Engineer: This site on a histidine kinase from Halobacteria, possibly a single domain of it, mixes greasy side chains with polar groups and loop backbone. How does a nanobody cover the former while giving the latter hydrogen-bond partners?

The target is: MDGTLPNKEVLRRVARKLGEISLVSLANSFPSNKPATVEVVFDETAYPEQISRVYVDIELQLNGNFYIHYVEEWGSERKECRWDRHENPHNARDHYHPFPAATTDDAEDRRYPGDFFDVLGEVIADIQARWGDTFEIAD

The starting nanobody, numbered sequentially along its chain, is: QVQLVESGGGLVQAGDSLRLSCAASGRTSSVFLMGWFRQAPGKERERVASINLITDTTDYADSVKGRFTISRDNAKRTLYLQMNTLKPEDTAVYYCAARMPLRPYYWGQGTQVTVSS

Structure prediction before any mutation:
Amino acid sequence: MDGTLPNKEVLRRVARKLGEISLVSLANSFPSNKPATVEVVFDETAYPEQISRVYVDIELQLNGNFYIHYVEEWGSERKECRWDRHENPHNARDHYHPFPAATTDDAEDRRYPGDFFDVLGEVIADIQARWGDTFEIAD
Amino acid sequence: QVQLVESGGGLVQAGDSLRLSCAASGRTSSVFLMGWFRQAPGKERERVASINLITDTTDYADSVKGRFTISRDNAKRTLYLQMNTLKPEDTAVYYCAARMPLRPYYWGQGTQVTVSS
Repeated sequence: MDGTLPNKEVLRRVARKLGEISLVSLANSFPSNKPATVEVVFDETAYPEQISRVYVDIELQLNGNFYIHYVEEWGSERKECRWDRHENPHNARDHYHPFPAATTDDAEDRRYPGDFFDVLGEVIADIQARWGDTFEIAD
Repeated sequence: QVQLVESGGGLVQAGDSLRLSCAASGRTSSVFLMGWFRQAPGKERERVASINLITDTTDYADSVKGRFTISRDNAKRTLYLQMNTLKPEDTAVYYCAARMPLRPYYWGQGTQVTVSS
């Protein structure tokens, strides 16, 4: 039970670090006094008008479990993916629910770094690959 | 939108160095990727170097690794390409490019680099 509590100290550092990125319009921990999540919202002027909002929700627990959820809001339609570390009946503890529907049936086993900021580095690279093809490198 | 203006091109001899500059204006805070491309007569435009503005990681075409260096000055909103040990094969129009999430590239007008033997 205690291991499932939010890692508040790391979540505060995540919000501060991600808020320094120029494309990020908002990086807030929620609730601010006892953070359970970090929401990162990207600058609405960066992407095409058909997309009303692009954001990432981040959870990290004391036991090292994390849930990272990338969302694009295309009017009433959502396109999404998730990077997860938790025990589950279908996949390895480290797994990924692929863009655009993030379904359990399409989940892929993954192997994430132990350090959470290294995990965020990989997540940011995946998001940027979605944004364009310039940095997509085989291997 | 973003506007890009290149400068620093010219005629040089093999072995010389040049530094290209790209001044960016407009909504530059929304750009996550910048780079240099080049196009020689009769050839397709090719990526020369790029820099990820979120991670500060760089990538180079094999033909320029060790000779060219991409860098930036965020305060001046300027991207640079330092080109050392220039070869006649580097002769091309060089273009600055920028990318916002989920959008096509923004391009400059280009600057000519000519390397004589």

Analyst: It begins with all three binding loops, CDR1 to CDR3, touching the target. Every structure and binding effect we discuss is computed, not measured.

Engineer: Would you anticipate D56G binding less well than the starting design?

Analyst: No, better binding is predicted. This CDR2 position has no lasting target contact as aspartate or glycine, so contacts don't explain the gain. Losing a charge or freeing the backbone might help. D56G enters the baseline, our best design so far.

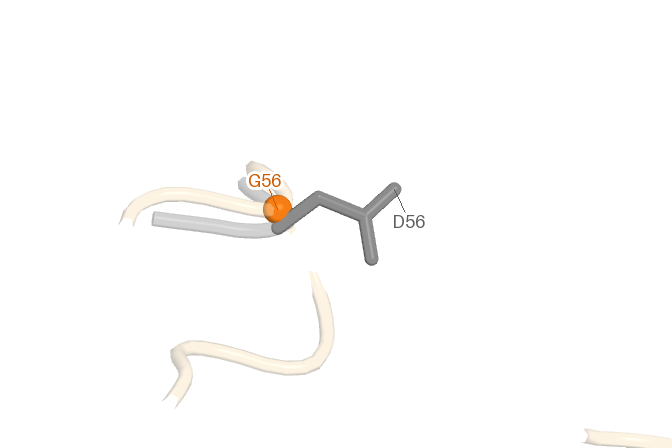
D56G, with no target residue close enough to draw; close-ups show old side chains in gray, new ones in orange and target residues in blue. Throughout, dashed lines are the polar contacts of just the one model drawn; the description keeps to bonds found in a majority of the models.

Engineer: Suppose N52Y is introduced. What happens to binding?

Analyst: It is expected to weaken sharply. N52 in CDR2 hydrogen-bonds to the target's Q128, while the tyrosine candidate has no reliable placement on the target. Swapping a small amide for a large ring may disturb that bond in this setting. We keep N52.

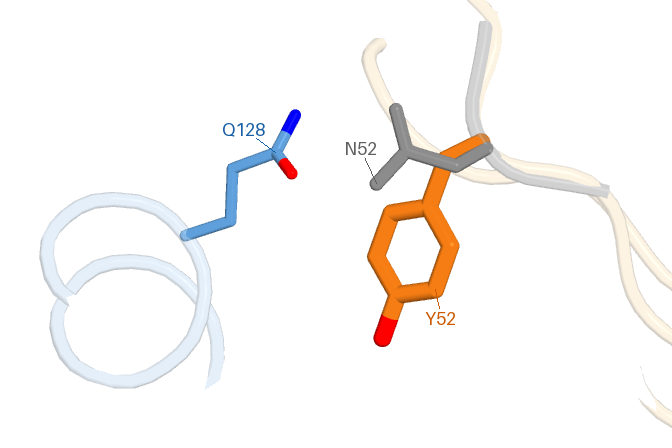
N52Y overlaid on the baseline pose, beside target Q128.

Engineer: What is your verdict on I54V: help, hindrance or neither?

Analyst: A major hindrance, by prediction. I54 in CDR2 rests against the target's I21 and L23, and with valine no convincing complex emerges. Valine is only one carbon smaller, which suggests that reach matters at this hydrophobic patch. I54 stays.

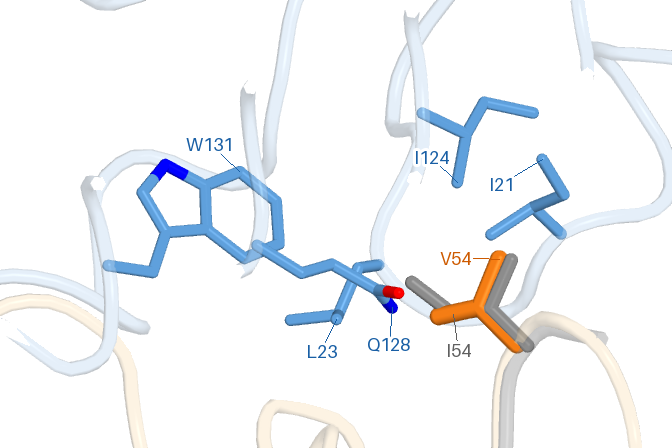
I54V overlaid on the baseline pose, with target I21, L23, I124, Q128 and W131.

Engineer: Would you expect S30L to bind less well than the baseline?

Analyst: No, the model anticipates better binding. Serine at this CDR1 position touches just the target's A46, whereas leucine also reaches L23, D43 and T45. The larger nonpolar side chain probably shields more surface from water. S30L joins D56G in the baseline.

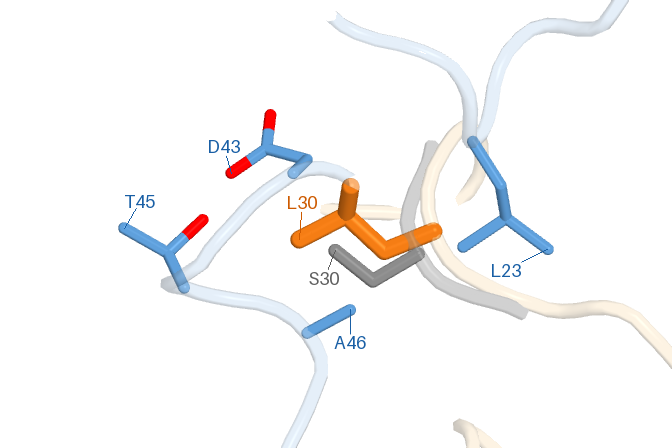
S30L with target L23, D43, T45 and A46.

Engineer: What if we introduce S29F+L102M?

Analyst: Predicted binding falls steeply, with no dependable pose, so neither is kept. The backbone of S29 in CDR1 hydrogen-bonds to the target's S22. L102 in CDR3 lies against the target's I51, R130, W131 and T134, and shares a backbone hydrogen bond with W131. A bulky ring or a more flexible methionine could unsettle these contacts, but we can't separate their effects.

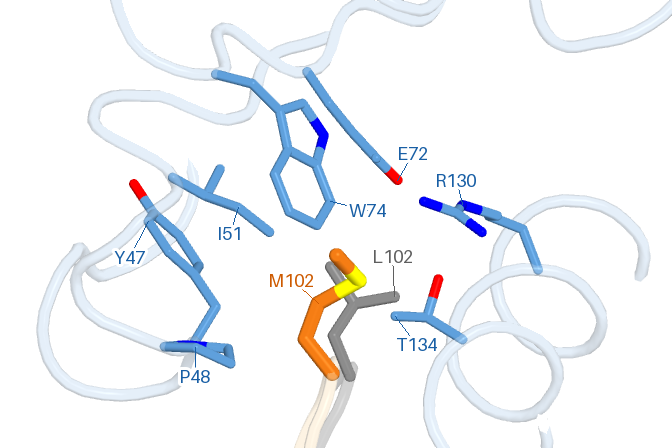
L102M overlaid on the baseline pose, with target residues including P48, I51, R130 and T134.

Engineer: And your verdict on N52Y, now that the baseline has L30?

Analyst: Again a large predicted hindrance. The asparagine's hydrogen bond to target Q128 is given up, and the model cannot place the candidate with confidence. The extra CDR1 packing apparently doesn't compensate, and the baseline stands.

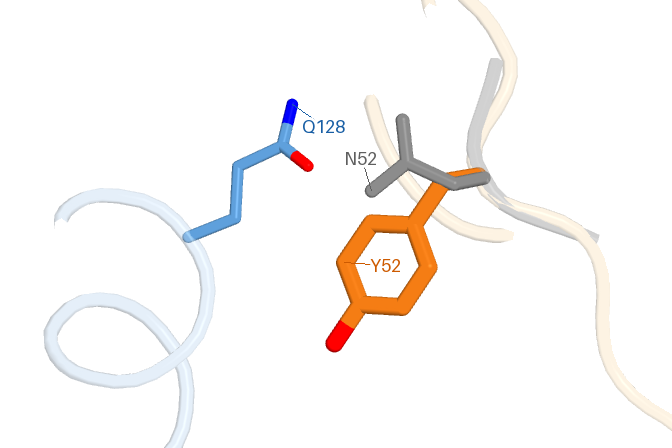
N52Y overlaid on the L30 baseline pose, next to target Q128.

Engineer: Should we anticipate weaker binding from R103A?

Analyst: Yes, far weaker binding is anticipated. R103 in CDR3 hydrogen-bonds to the backbone of the target's T45, A46 and Y47 while leaning on Y47 and P48. Arginine combines a long arm with several hydrogen-bond donors. Alanine offers neither, which plausibly explains why no trustworthy pose remains. We retain R103.

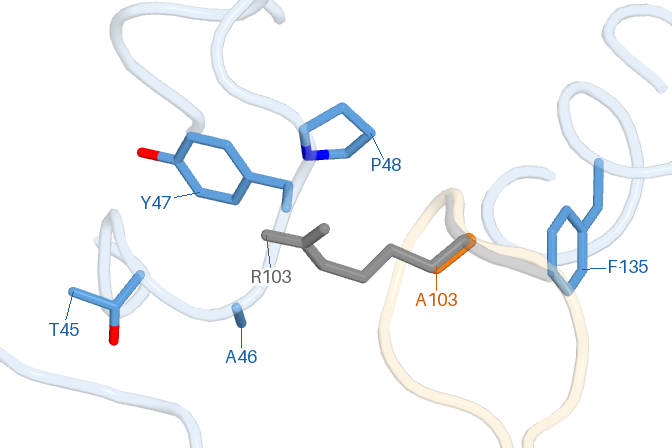
R103A overlaid on the baseline pose, with target T45, A46, Y47, P48 and F135.

Engineer: Suppose S29T+L30R goes in. What follows?

Analyst: Binding is expected to drop heavily, and the binder's placement becomes uncertain. Threonine adds a branch where the binder's backbone bonds to target S22. Arginine puts a charge where leucine covers target L23, D43, T45 and A46. Even with acidic D43 nearby, the pair is set aside, though either change could be responsible.

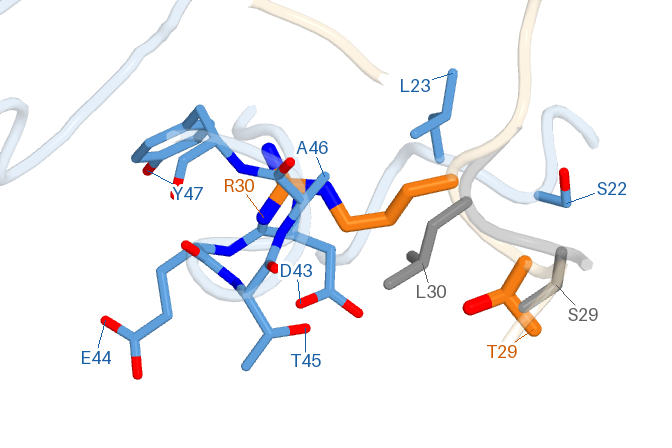
S29T+L30R overlaid on the baseline pose, with target residues including S22, L23, D43 and A46.

Engineer: Is N52H+P101F a help, a hindrance or neither?

Analyst: A severe hindrance in the prediction, with no credible pose. Histidine replaces the amide that bonds to target Q128. Phenylalanine replaces a compact CDR3 proline nestled against target L23, A46 and W131, and might crowd them or loosen the loop. The blame can't be divided, and both are dropped.

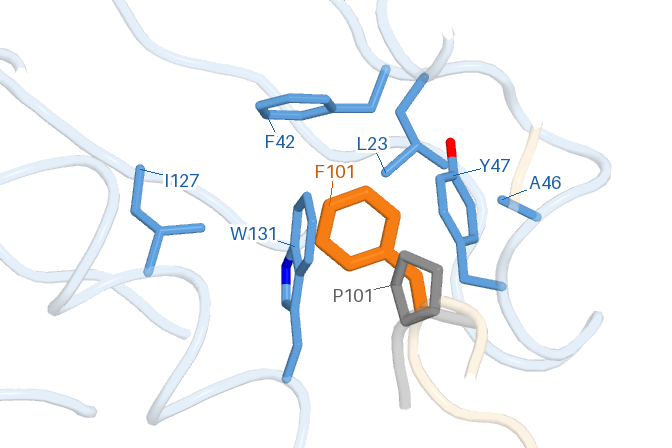
P101F overlaid on the baseline pose, with target residues including L23, A46 and W131.

Engineer: Would T55S be expected to bind less well?

Analyst: No, comparable binding is predicted. T55 in CDR2 only grazes the target's I124 and Q128, and serine makes no persistent contact. The binder's framework residues R45 and W107 pick up target I137, without a net benefit. The threonine methyl seems to matter little here, and the baseline is unchanged.

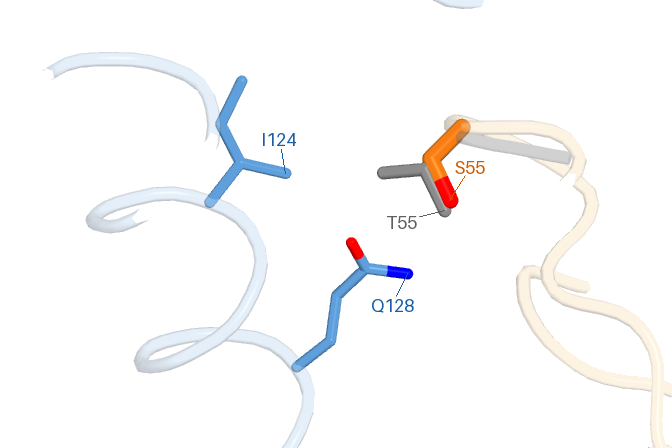
T55S near target I124 and Q128.

Engineer: What would M100H do to binding?

Analyst: The prediction is a sharp weakening. M100 in CDR3 merely brushes target A46, yet the histidine candidate has no well-defined pose. So faint a contact doesn't explain the loss; methionine may instead support the loop's shape. M100 stays.

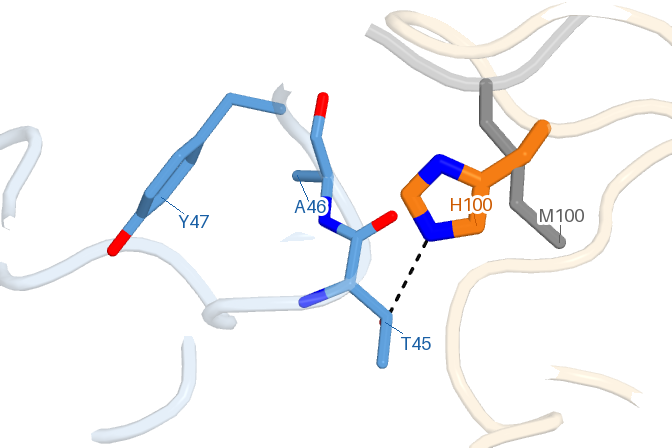
M100H overlaid on the baseline pose, with target T45, A46 and Y47.

Engineer: How do you judge N52Y+Y105A?

Analyst: A large predicted help, and both enter the baseline. Y52 trades asparagine's hydrogen bond to target Q128 for packing against it, and bonds to the backbone of target G132. In CDR3, Y105 had no stable target contact, but A105 meets the target's F135, as do binder L33 and framework F37. Binder F32 gains contact with G132, while R99 loses its packing and hydrogen bond there.

N52Y alone fares badly on this same baseline, so its effect depends on position 105. Perhaps removing that ring lets F135 settle against the binder in an arrangement that suits Y52. We have no prediction for Y105A alone.

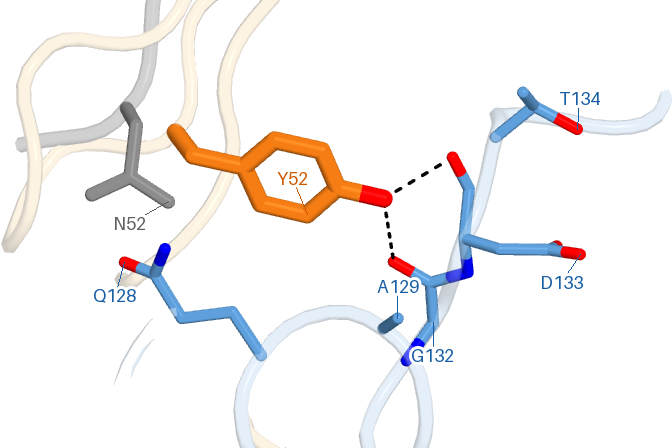
N52Y with target Q128, A129, G132, D133 and T134.

Engineer: Do you anticipate weaker binding with L53G?

Analyst: Yes, weaker binding is anticipated. Leucine and glycine alike hardly reach target Q128, but neighbouring Y52 loses its hydrogen bond to the G132 backbone. Glycine may leave CDR2 too flexible to hold the tyrosine in place. We keep L53.

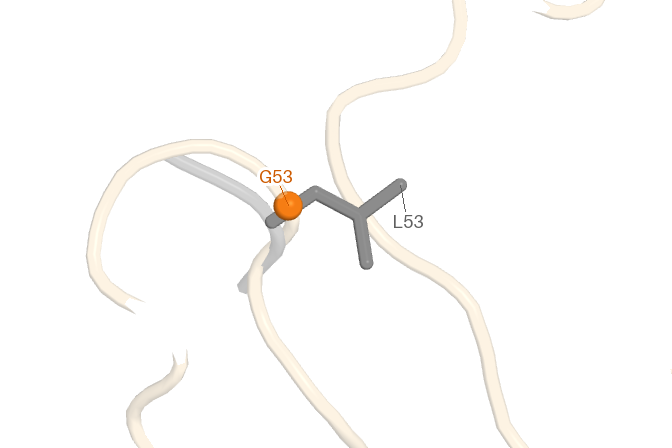
L53G, with no target residue near enough to draw.

Engineer: Suppose we introduce L33F. What happens?

Analyst: Little change is expected. L33 in CDR1 touches target F135, whereas phenylalanine finds no consistent contact. Binder R99 regains its packing and hydrogen bond at G132, and I54 reaches W131, but Y52 loses its G132 bond and L102 leaves P48. These exchanges seem to cancel, so L33 remains.

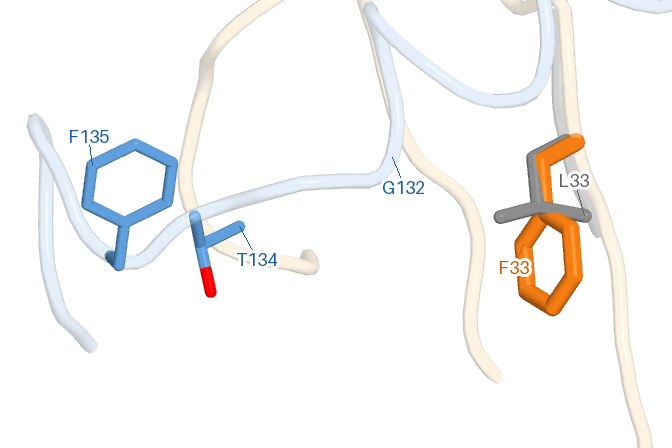
L33F with target G132, T134 and F135.

Engineer: Is P101I a help, a hindrance or neither?

Analyst: A large hindrance, as computed. Proline sits against target L23, A46 and W131, but the pose shifts and isoleucine meets I21 and I124 instead. The binder loses the contacts of S29 with S22, F32 with G132, and R45 with I137. Proline's compact, rigid ring probably matters more than hydrophobicity alone, so it stays.

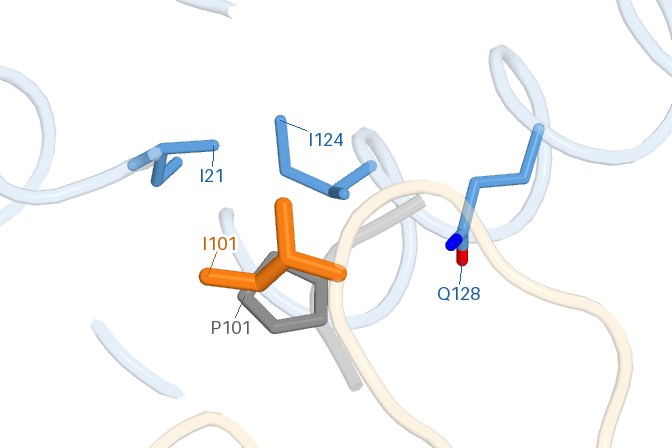
P101I with the previous binder overlaid on the new pose, showing target I21, I124 and Q128.

Engineer: Which design is best overall?

Analyst: The one carrying S30L+N52Y+D56G+Y105A, which has a confidently modelled interface and is predicted to bind far better than the start.

Its sequence is: QVQLVESGGGLVQAGDSLRLSCAASGRTSLVFLMGWFRQAPGKERERVASIYLITGTTDYADSVKGRFTISRDNAKRTLYLQMNTLKPEDTAVYYCAARMPLRPAYWGQGTQVTVSS

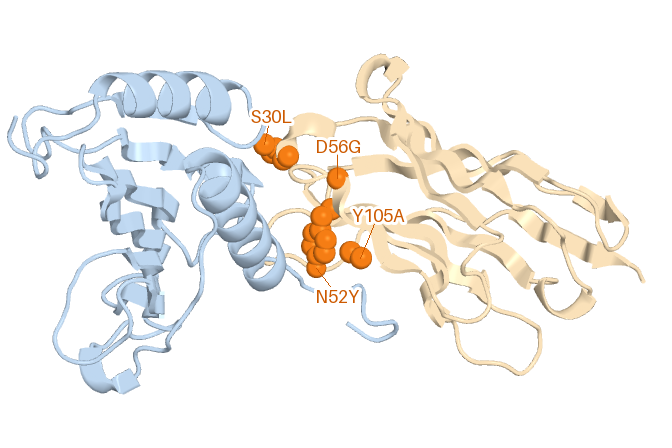
The whole final complex, with the target pale blue, the binder pale orange and side chains differing from the start as orange spheres.

Engineer: What does this target want from a binder?

Analyst: The predictions favor nonpolar packing supported by hydrogen bonds to the target's backbone. In the binder's CDR3, that means rigid P101 against L23, A46 and W131, aliphatic L102 beside W131, and R103 bonding to the backbone from T45 to Y47. In CDR1, L30 covers the patch around L23 and A46, while the S29 backbone meets S22. In CDR2, they favor full-length isoleucine at 54 against I21, and glycine at 56. Tyrosine at 52 is favored together with alanine at 105, with target F135 surrounded by binder L33, F37, A97, R99 and A105.

They argue against shortening I54 or R103, replacing P101, or introducing Y52 while Y105 remains. Binder positions 33 and 55 tolerate the conservative changes tried, but sparse contact is no guarantee of tolerance: glycine at 53 and histidine at 100 are both predicted to weaken binding.